# Side-chain replacements in a minibinder against a YmaF family protein

The target was a YmaF family protein from the Terrabacteria group, or possibly one domain of it. Its binding site lay across several β-strands and the adjoining loops.

Target sequence: MKKKRPTIKKTRTGSTQAQRHVHEFEGSTKLAEEGADRHNHRFAGVTGQAIRAGASHVHEIDLERTDFLNHFHNLKKIRTGPAISVGNGKHVHFVTGQTTLSDGHVHKFNFATLIQAPLV

Starting minibinder, 94 residues: SEELRQMILTTLMPLRQLAREEGPESMEVFRRFEREIMRGLERGASLREMRRIARRALRRLRAEGKARKFVNTMINLMEPMFNFMEAIEAAENQ

The two are predicted to dock like this:
């Protein structure tokens, strides 16, 4: 039996070159709907790892659900803005986007992450 | 507005985190800044008014010379935050 193992030049697995770190975040969506149905949702979470984006990086947010009041939304594949340096090697990201469709509507949101937390 | 309030509150959180790490002088400076910000939000100040409030407070704190590095950190975060919110407001008026 001929076993074929393609030998490819070893490179680092994964394309991410940024220091591994994440950001905690919390916020509220903007209001949606009208009248007695007018509402928003709270959310909190942790970003994914840094993703290289030109001379900077971003993070992806995939949140399974906001708070629940007869329905909930996700934050699905939301990309942050680039790193905003605050000095001493510390940074945050601003985030804008909208939730998934649920109960016939979406919610927009804008928030800032907390400062990065390096994984040890 | 509620959007402005939320953005400011979420931006204050990392500043408090940094102030705590840096020590009591930075915490004092942070609490003074936070108090001016919260007073403006309580009065329903607009985005432009909040930016003026923040700039005035930061200019005063910078002139006092306490926790200079932390004051620069506050400037480095608050100015881009206000730029971000101004861009959102402009887009929503289209």

The binder met this site with helices 1 and 4. Its Met7, Leu77, Pro80, Met81 and Phe84 gathered around target Phe94, while its Pro14 lay against target Val92, Leu114 and Ile115. Binder Glu3 and Glu92 formed salt bridges with target Lys30, and binder Glu21 with target Lys90.

All structures and outcomes here were computed predictions, and none was confirmed by experiment. Each step was made on the best design so far, the incumbent, and was judged against it.

## Step 1: Q6D+Q17E+I88N

With Q6D+Q17E+I88N, the design was expected to be a stronger binder and became the incumbent. In helix 1, Gln6 had only grazed target Ser28 and Arg42, whereas the negatively charged Asp6 formed a salt bridge with that arginine. Binder Glu17 lost the glutamine's contact with target Ile115. In helix 4, Asn88 stayed against target Asn110 and added a hydrogen bond that isoleucine could not make. The new polar pairings plausibly helped, but no replacement could be credited individually.

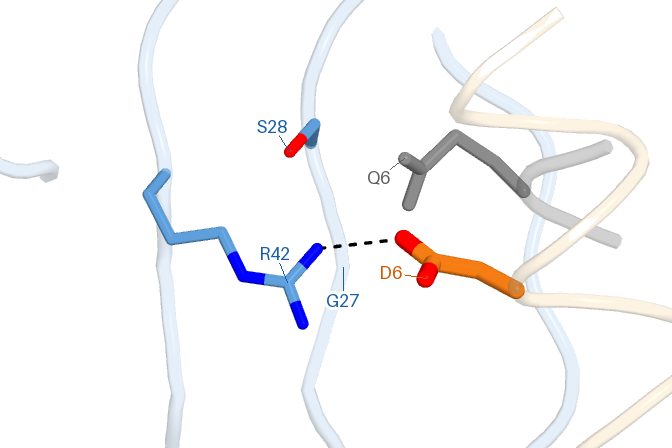
Q6D beside target Gly27, Ser28 and Arg42, with the old side chain gray, the new one orange and target residues blue. In every panel, a dashed line is a polar contact in that particular model; some don't hold up in repeat predictions, and the text doesn't count them.

## Step 2: T73I

T73I, in helix 4, was expected to give a weaker binder, so Thr73 stayed. Threonine and isoleucine both rested against target Val86, and binder Asp6 gained a hydrogen bond to target Ser28. The contacts did not explain the decline.

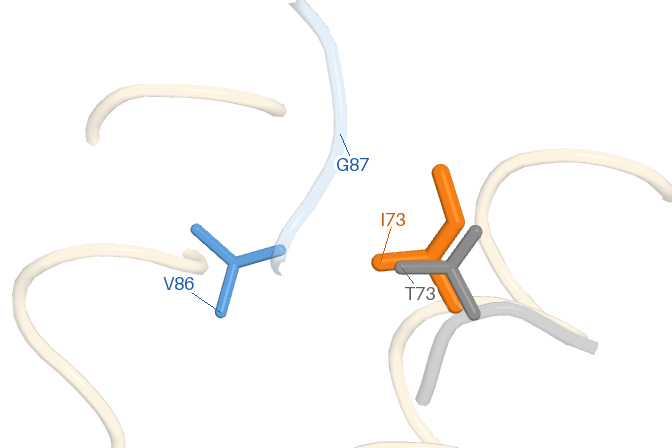
T73I near target Val86 and Gly87.

## Step 3: E2G

The E2G variant was expected to be a far weaker binder and was dropped. At the start of helix 1, Glu2 had hydrogen-bonded to target Ser28 and Asn40, while glycine held no steady contact. The salt bridge from binder Asp6 to target Arg42 also disappeared. The loss of these polar links, perhaps compounded by glycine's tendency to fray a helix, was a likely cause.

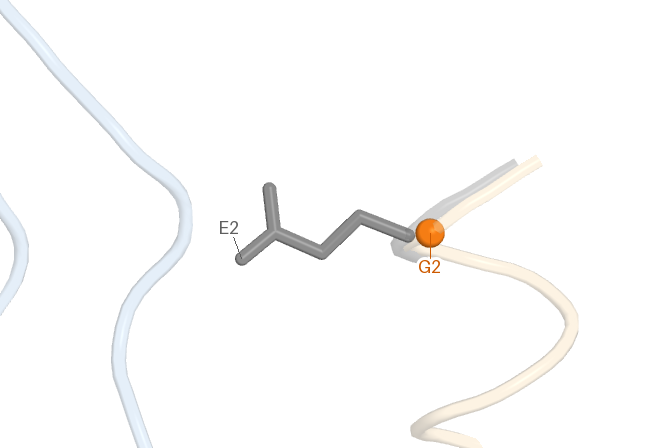
E2G, with the old binder laid onto the new pose and no target residue close enough to draw.

## Step 4: E21T+T73S+F84Y

Together, E21T+T73S+F84Y made what was expected to be a weaker binder, and none was kept. Binder Thr21 lost the glutamate's salt bridge to target Lys90 and its hydrogen bond to target Asn88. Binder Ser73 traded packing against target Val86 for a hydrogen bond to its backbone. Binder Tyr84 hydrogen-bonded to target Thr96 but gave up the phenylalanine's contacts with target Val95 and Asn110. Any of these changes could have contributed.

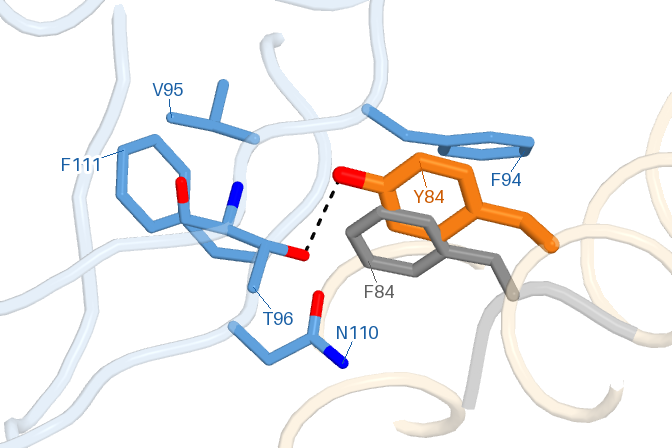
F84Y among target Phe94, Val95, Thr96, Asn110 and Phe111.

## Step 5: E21N

A far weaker binder was expected from E21N, and the incumbent stood. The shorter, neutral asparagine in helix 1 held neither target Lys90 nor target Asn88, and the binder shifted its pose. Hydrogen bonds from binder Glu2 and Glu3 were lost as well, suggesting that the charge pair at position 21 helped to seat the whole helix.

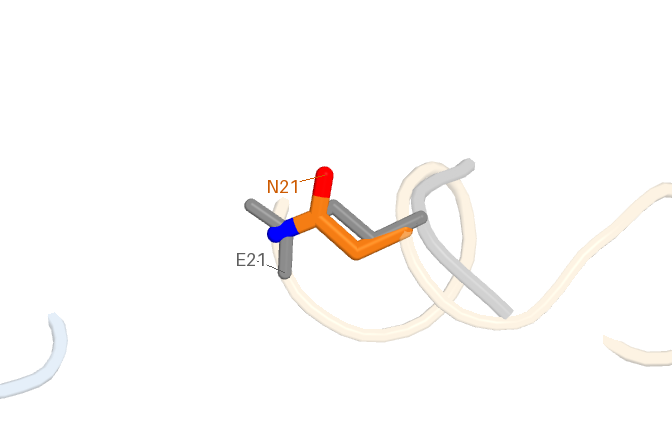
E21N, with the old binder overlaid on the new pose and no target residue near enough to show.

## Step 6: E3D

E3D was expected to leave binding about the same and was not adopted. In helix 1, the shorter Asp3 preserved the salt bridge to target Lys30 but no longer reached target Asn110. Binder Asp6 lost its pairing with target Arg42, while binder Thr10 gained a hydrogen bond to the backbone of target Ala112. Either the lost contacts mattered little or the gains offset them.

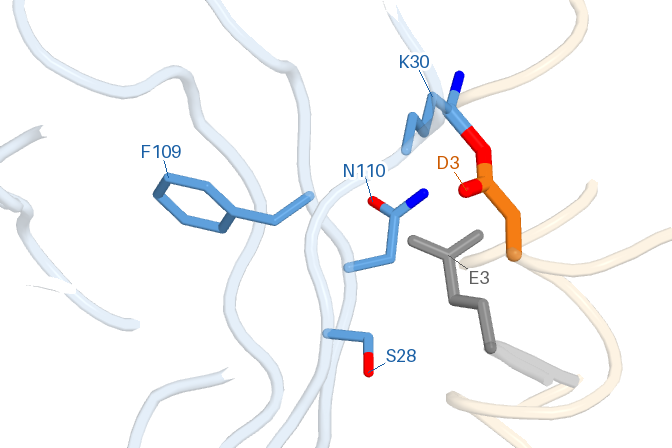
E3D with target Ser28, Lys30, Phe109 and Asn110.

## Step 7: D6Q+P80V+F84S

The design carrying D6Q+P80V+F84S was expected to be a much weaker binder and was set aside. Binder Gln6 touched target Ser28 in place of the salt bridge to Arg42, and binder Val80 gained packing against target Ile84 and Phe94. Binder Ser84 merely brushed target Asn110, where phenylalanine had also covered target Phe94, Val95 and Thr96. Removing that ring was a plausible cost, though this step did not isolate it.

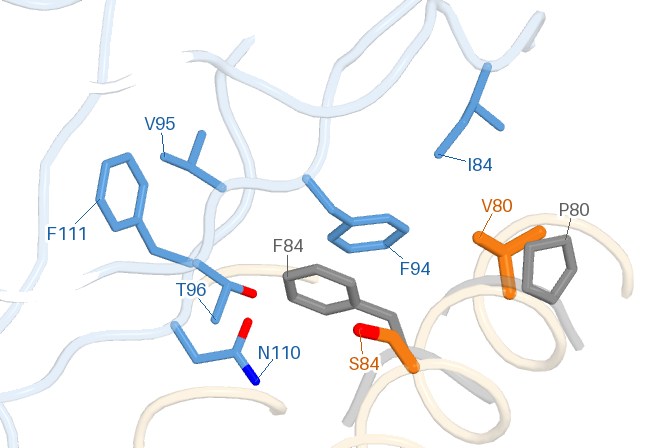
F84S and P80V opposite target Ile84, Phe94, Val95, Thr96 and Asn110.

## Step 8: P14V

P14V was expected to make a stronger binder and was carried forward. In the incumbent, Pro14 had touched target Val86 and Ile115. Valine settled against target Val92, Leu114 and Ile115, and binder Asp6 gained hydrogen bonds to target Ser28. The branched side chain probably fitted this hydrophobic patch better, and restoring the backbone NH that proline lacks may have steadied helix 1.

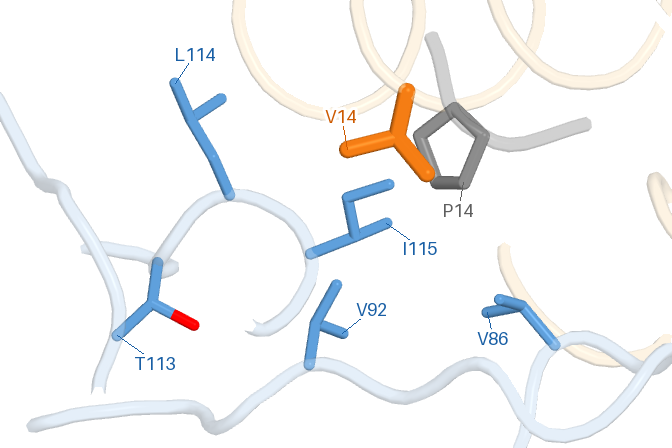
P14V beside target Val86, Val92, Leu114 and Ile115.

## Step 9: M81V

After M81V, the design was expected to be a far weaker binder, so Met81 remained. This helix 4 methionine had lain against target Phe94, and the variant could not be placed reliably on the target. Valine's shorter reach or lower helix propensity may have been responsible, but there were no dependable new contacts to examine.

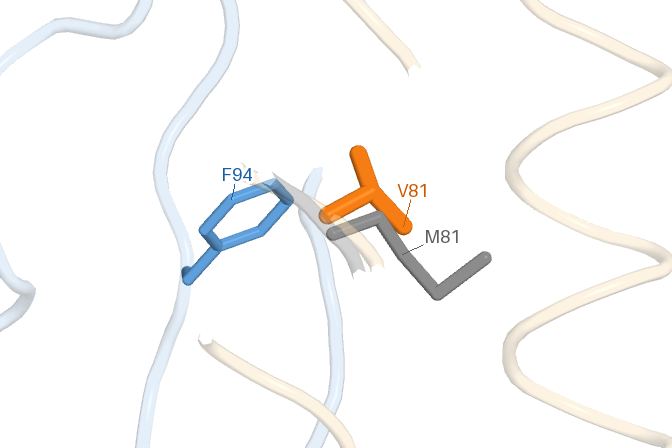
M81V near target Phe94, with the variant laid onto the earlier design's pose.

## Step 10: P80R

The P80R design was expected to be a stronger binder and took over as incumbent. In helix 4, Pro80 had touched only target Phe94, whereas arginine also reached target Ile84. Binder Met7 regained contact with target Phe94 as binder Met81 lost it. No salt bridge appeared, so the benefit may have come from arginine's long aliphatic stem or from removing a helical proline.

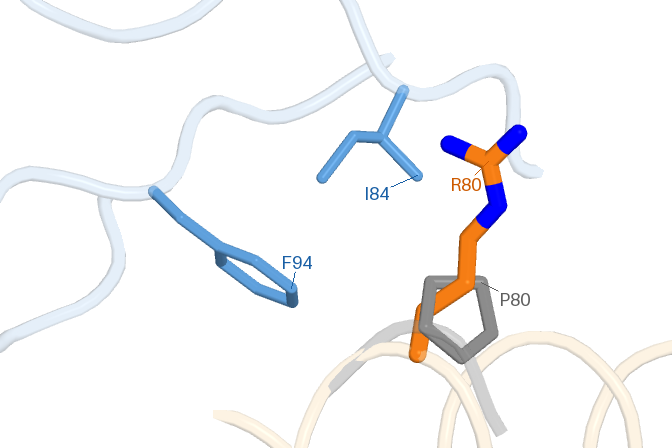
P80R alongside target Ile84 and Phe94.

## Step 11: N88Q

With N88Q, the design was expected to be neither a stronger nor a weaker binder, and it was not kept. At this helix 4 position, both amides hydrogen-bonded to target Thr96 and touched target Asn110. Glutamine exchanged the hydrogen bond to Asn110 for packing against Thr96, apparently an even trade.

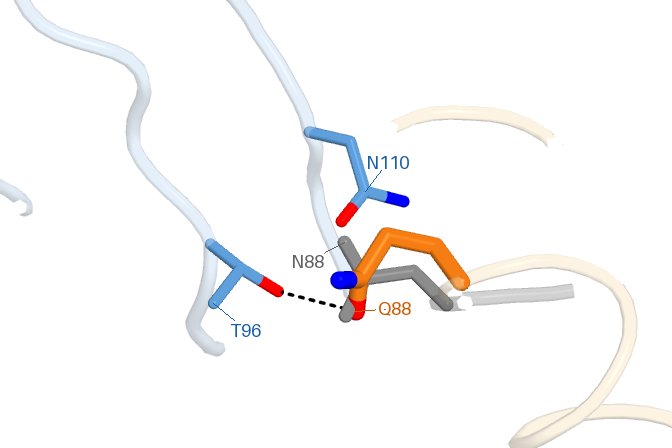
N88Q with target Thr96 and Asn110.

## Step 12: E21W

E21W was expected to yield a weaker binder and was discarded. Binder Glu21 had paired with target Lys90, whereas tryptophan only skimmed that lysine and target Asn88. New contacts from binder Leu18 and Glu22 seemingly did not make up for the missing charge, which threonine and asparagine had also lacked.

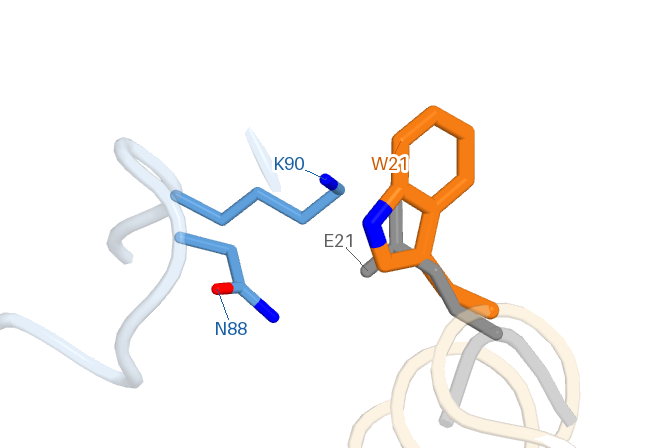
E21W near target Asn88 and Lys90.

## Step 13: M7A

For M7A, the expectation was a weaker binder, leaving the incumbent in place. From helix 1, Met7 had reached target Phe94, Phe111 and Ala112, but alanine made no lasting contact. A methyl group was presumably too small to cover this largely aromatic surface.

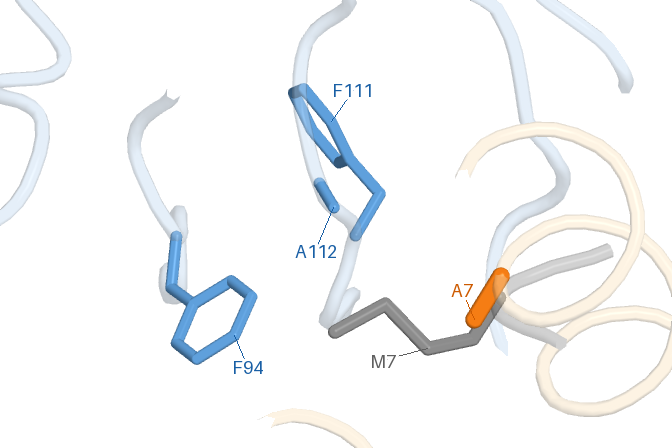
M7A facing target Phe94, Phe111 and Ala112.

## Step 14: F84Y

Made alone, F84Y was expected to produce a far weaker binder and was rejected. The binder's tyrosine stayed on target Phe94 and hydrogen-bonded to target Val95 and Thr96, but lost the phenylalanine's packing against those two residues and target Asn110. Accommodating the hydroxyl probably cost more in fit and desolvation than its hydrogen bonds repaid.

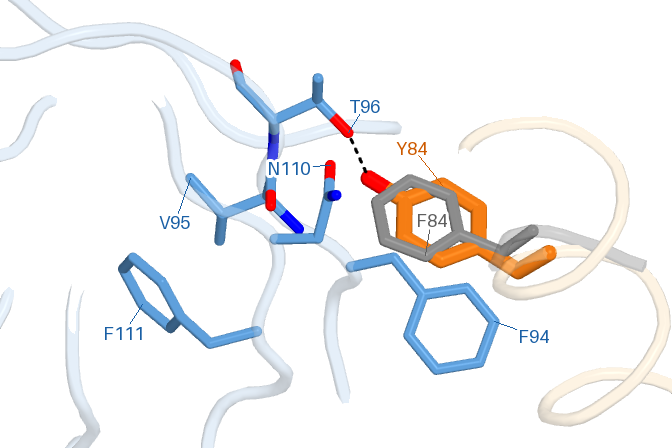
F84Y with target Phe94, Val95, Thr96, Asn110 and Phe111.

## Step 15: M7H

The M7H variant was expected to be a much weaker binder, and Met7 was retained. No trustworthy pose emerged to compare with the methionine's contacts at target Phe94, Phe111 and Ala112. A rigid, polar imidazole may have suited this surface poorly. Taken with alanine, it suggested a need for both length and hydrophobicity.

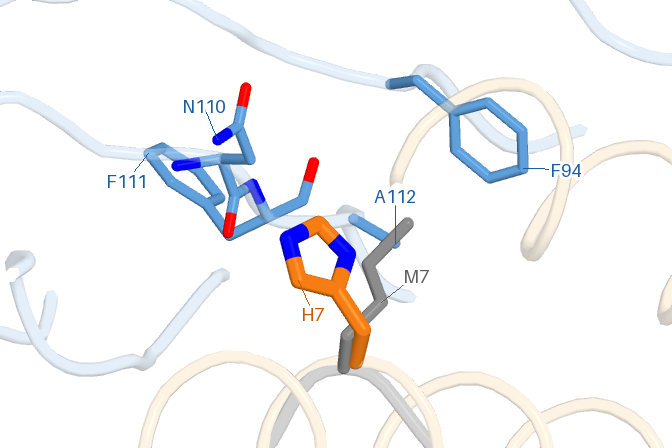
M7H laid onto the earlier design's pose, near target Phe94, Asn110, Phe111 and Ala112.

## Step 16: T10N

T10N led to a design expected to be a weaker binder, so Thr10 stayed in helix 1. Threonine had sat against target Ala112. Asparagine instead touched target Leu114 and hydrogen-bonded to the backbone of target Glu26. The small contact with alanine may have been worth more than these substitutes.

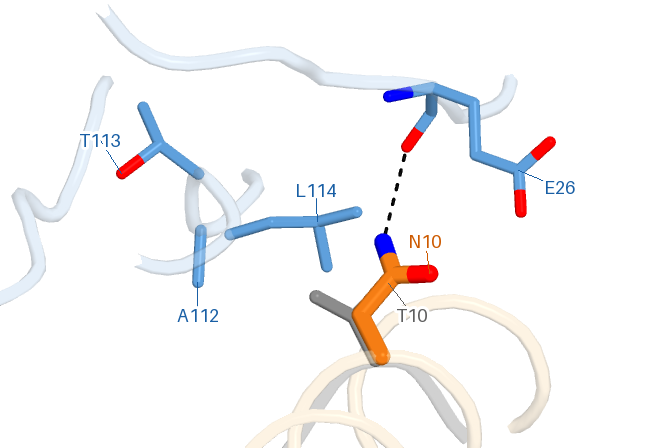
T10N among target Glu26, Ala112, Thr113 and Leu114.

## Step 17: D6E+L18M+F84A

The combination D6E+L18M+F84A was expected to give a far weaker binder and was not carried forward. In the incumbent, Asp6 had engaged target Gly27, Ser28 and Arg42, binder Leu18 had met target Val86 and Ile115, and binder Phe84 had covered the strand around target Val95. The variant had no reliable pose. Loss of the ring echoed step 7, but both steps also replaced binder Asp6, so the cause remained unresolved.

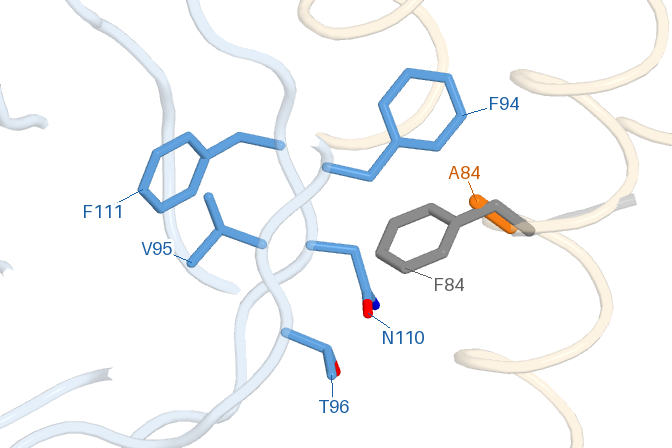
F84A laid onto the earlier design's pose, beside target Phe94, Val95, Thr96 and Asn110.

## The final design: Q6D+P14V+Q17E+P80R+I88N

The best design overall was the incumbent from step 10, which was expected to be a far stronger binder than the starting design. Its interface was predicted with confidence.

Final sequence: SEELRDMILTTLMVLRELAREEGPESMEVFRRFEREIMRGLERGASLREMRRIARRALRRLRAEGKARKFVNTMINLMERMFNFMEANEAAENQ

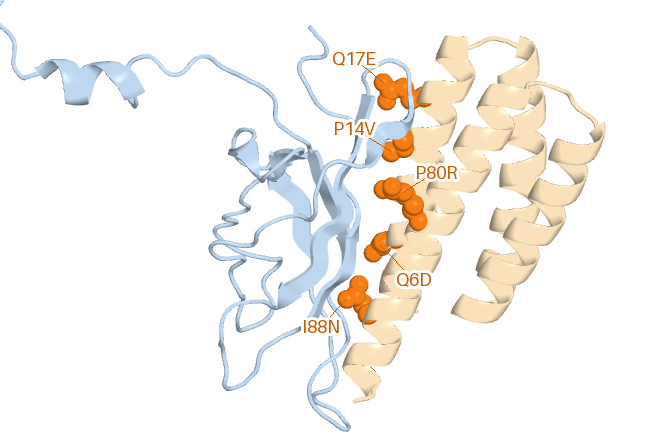
The whole final complex, with the target pale blue, the binder pale orange and side chains that differ from the start as orange spheres.

## What this target wanted from a binder

The predictions favored a hydrophobic center on the binder: a long, nonpolar Met7 against target Phe94 and Phe111, Val14 against target Val92, Leu114 and Ile115, and Phe84 across target Phe94, Val95 and Thr96. They preferred arginine to proline at binder position 80 and supported keeping Thr10, Thr73 and Met81, although the last two made no steady contact in the final complex.

Around that center they favored acidic binder residues: Glu2 by target Ser28 and Asn40, glutamate or aspartate at position 3 for target Lys30, and Glu21 for target Lys90. Binder Asp6 near target Arg42 and an amide at binder position 88 near target Thr96 and Asn110 also fitted, though their separate benefits were never established.

The predictions disfavored removing the acid at binder position 2 or 21, shortening Met7 or Met81, placing histidine at position 7, and adding a hydroxyl to Phe84. Designs with a small residue at position 84 also fared poorly, always alongside other replacements. At binder positions 10 and 84, keeping the existing packing was favored over exchanging it for new hydrogen bonds.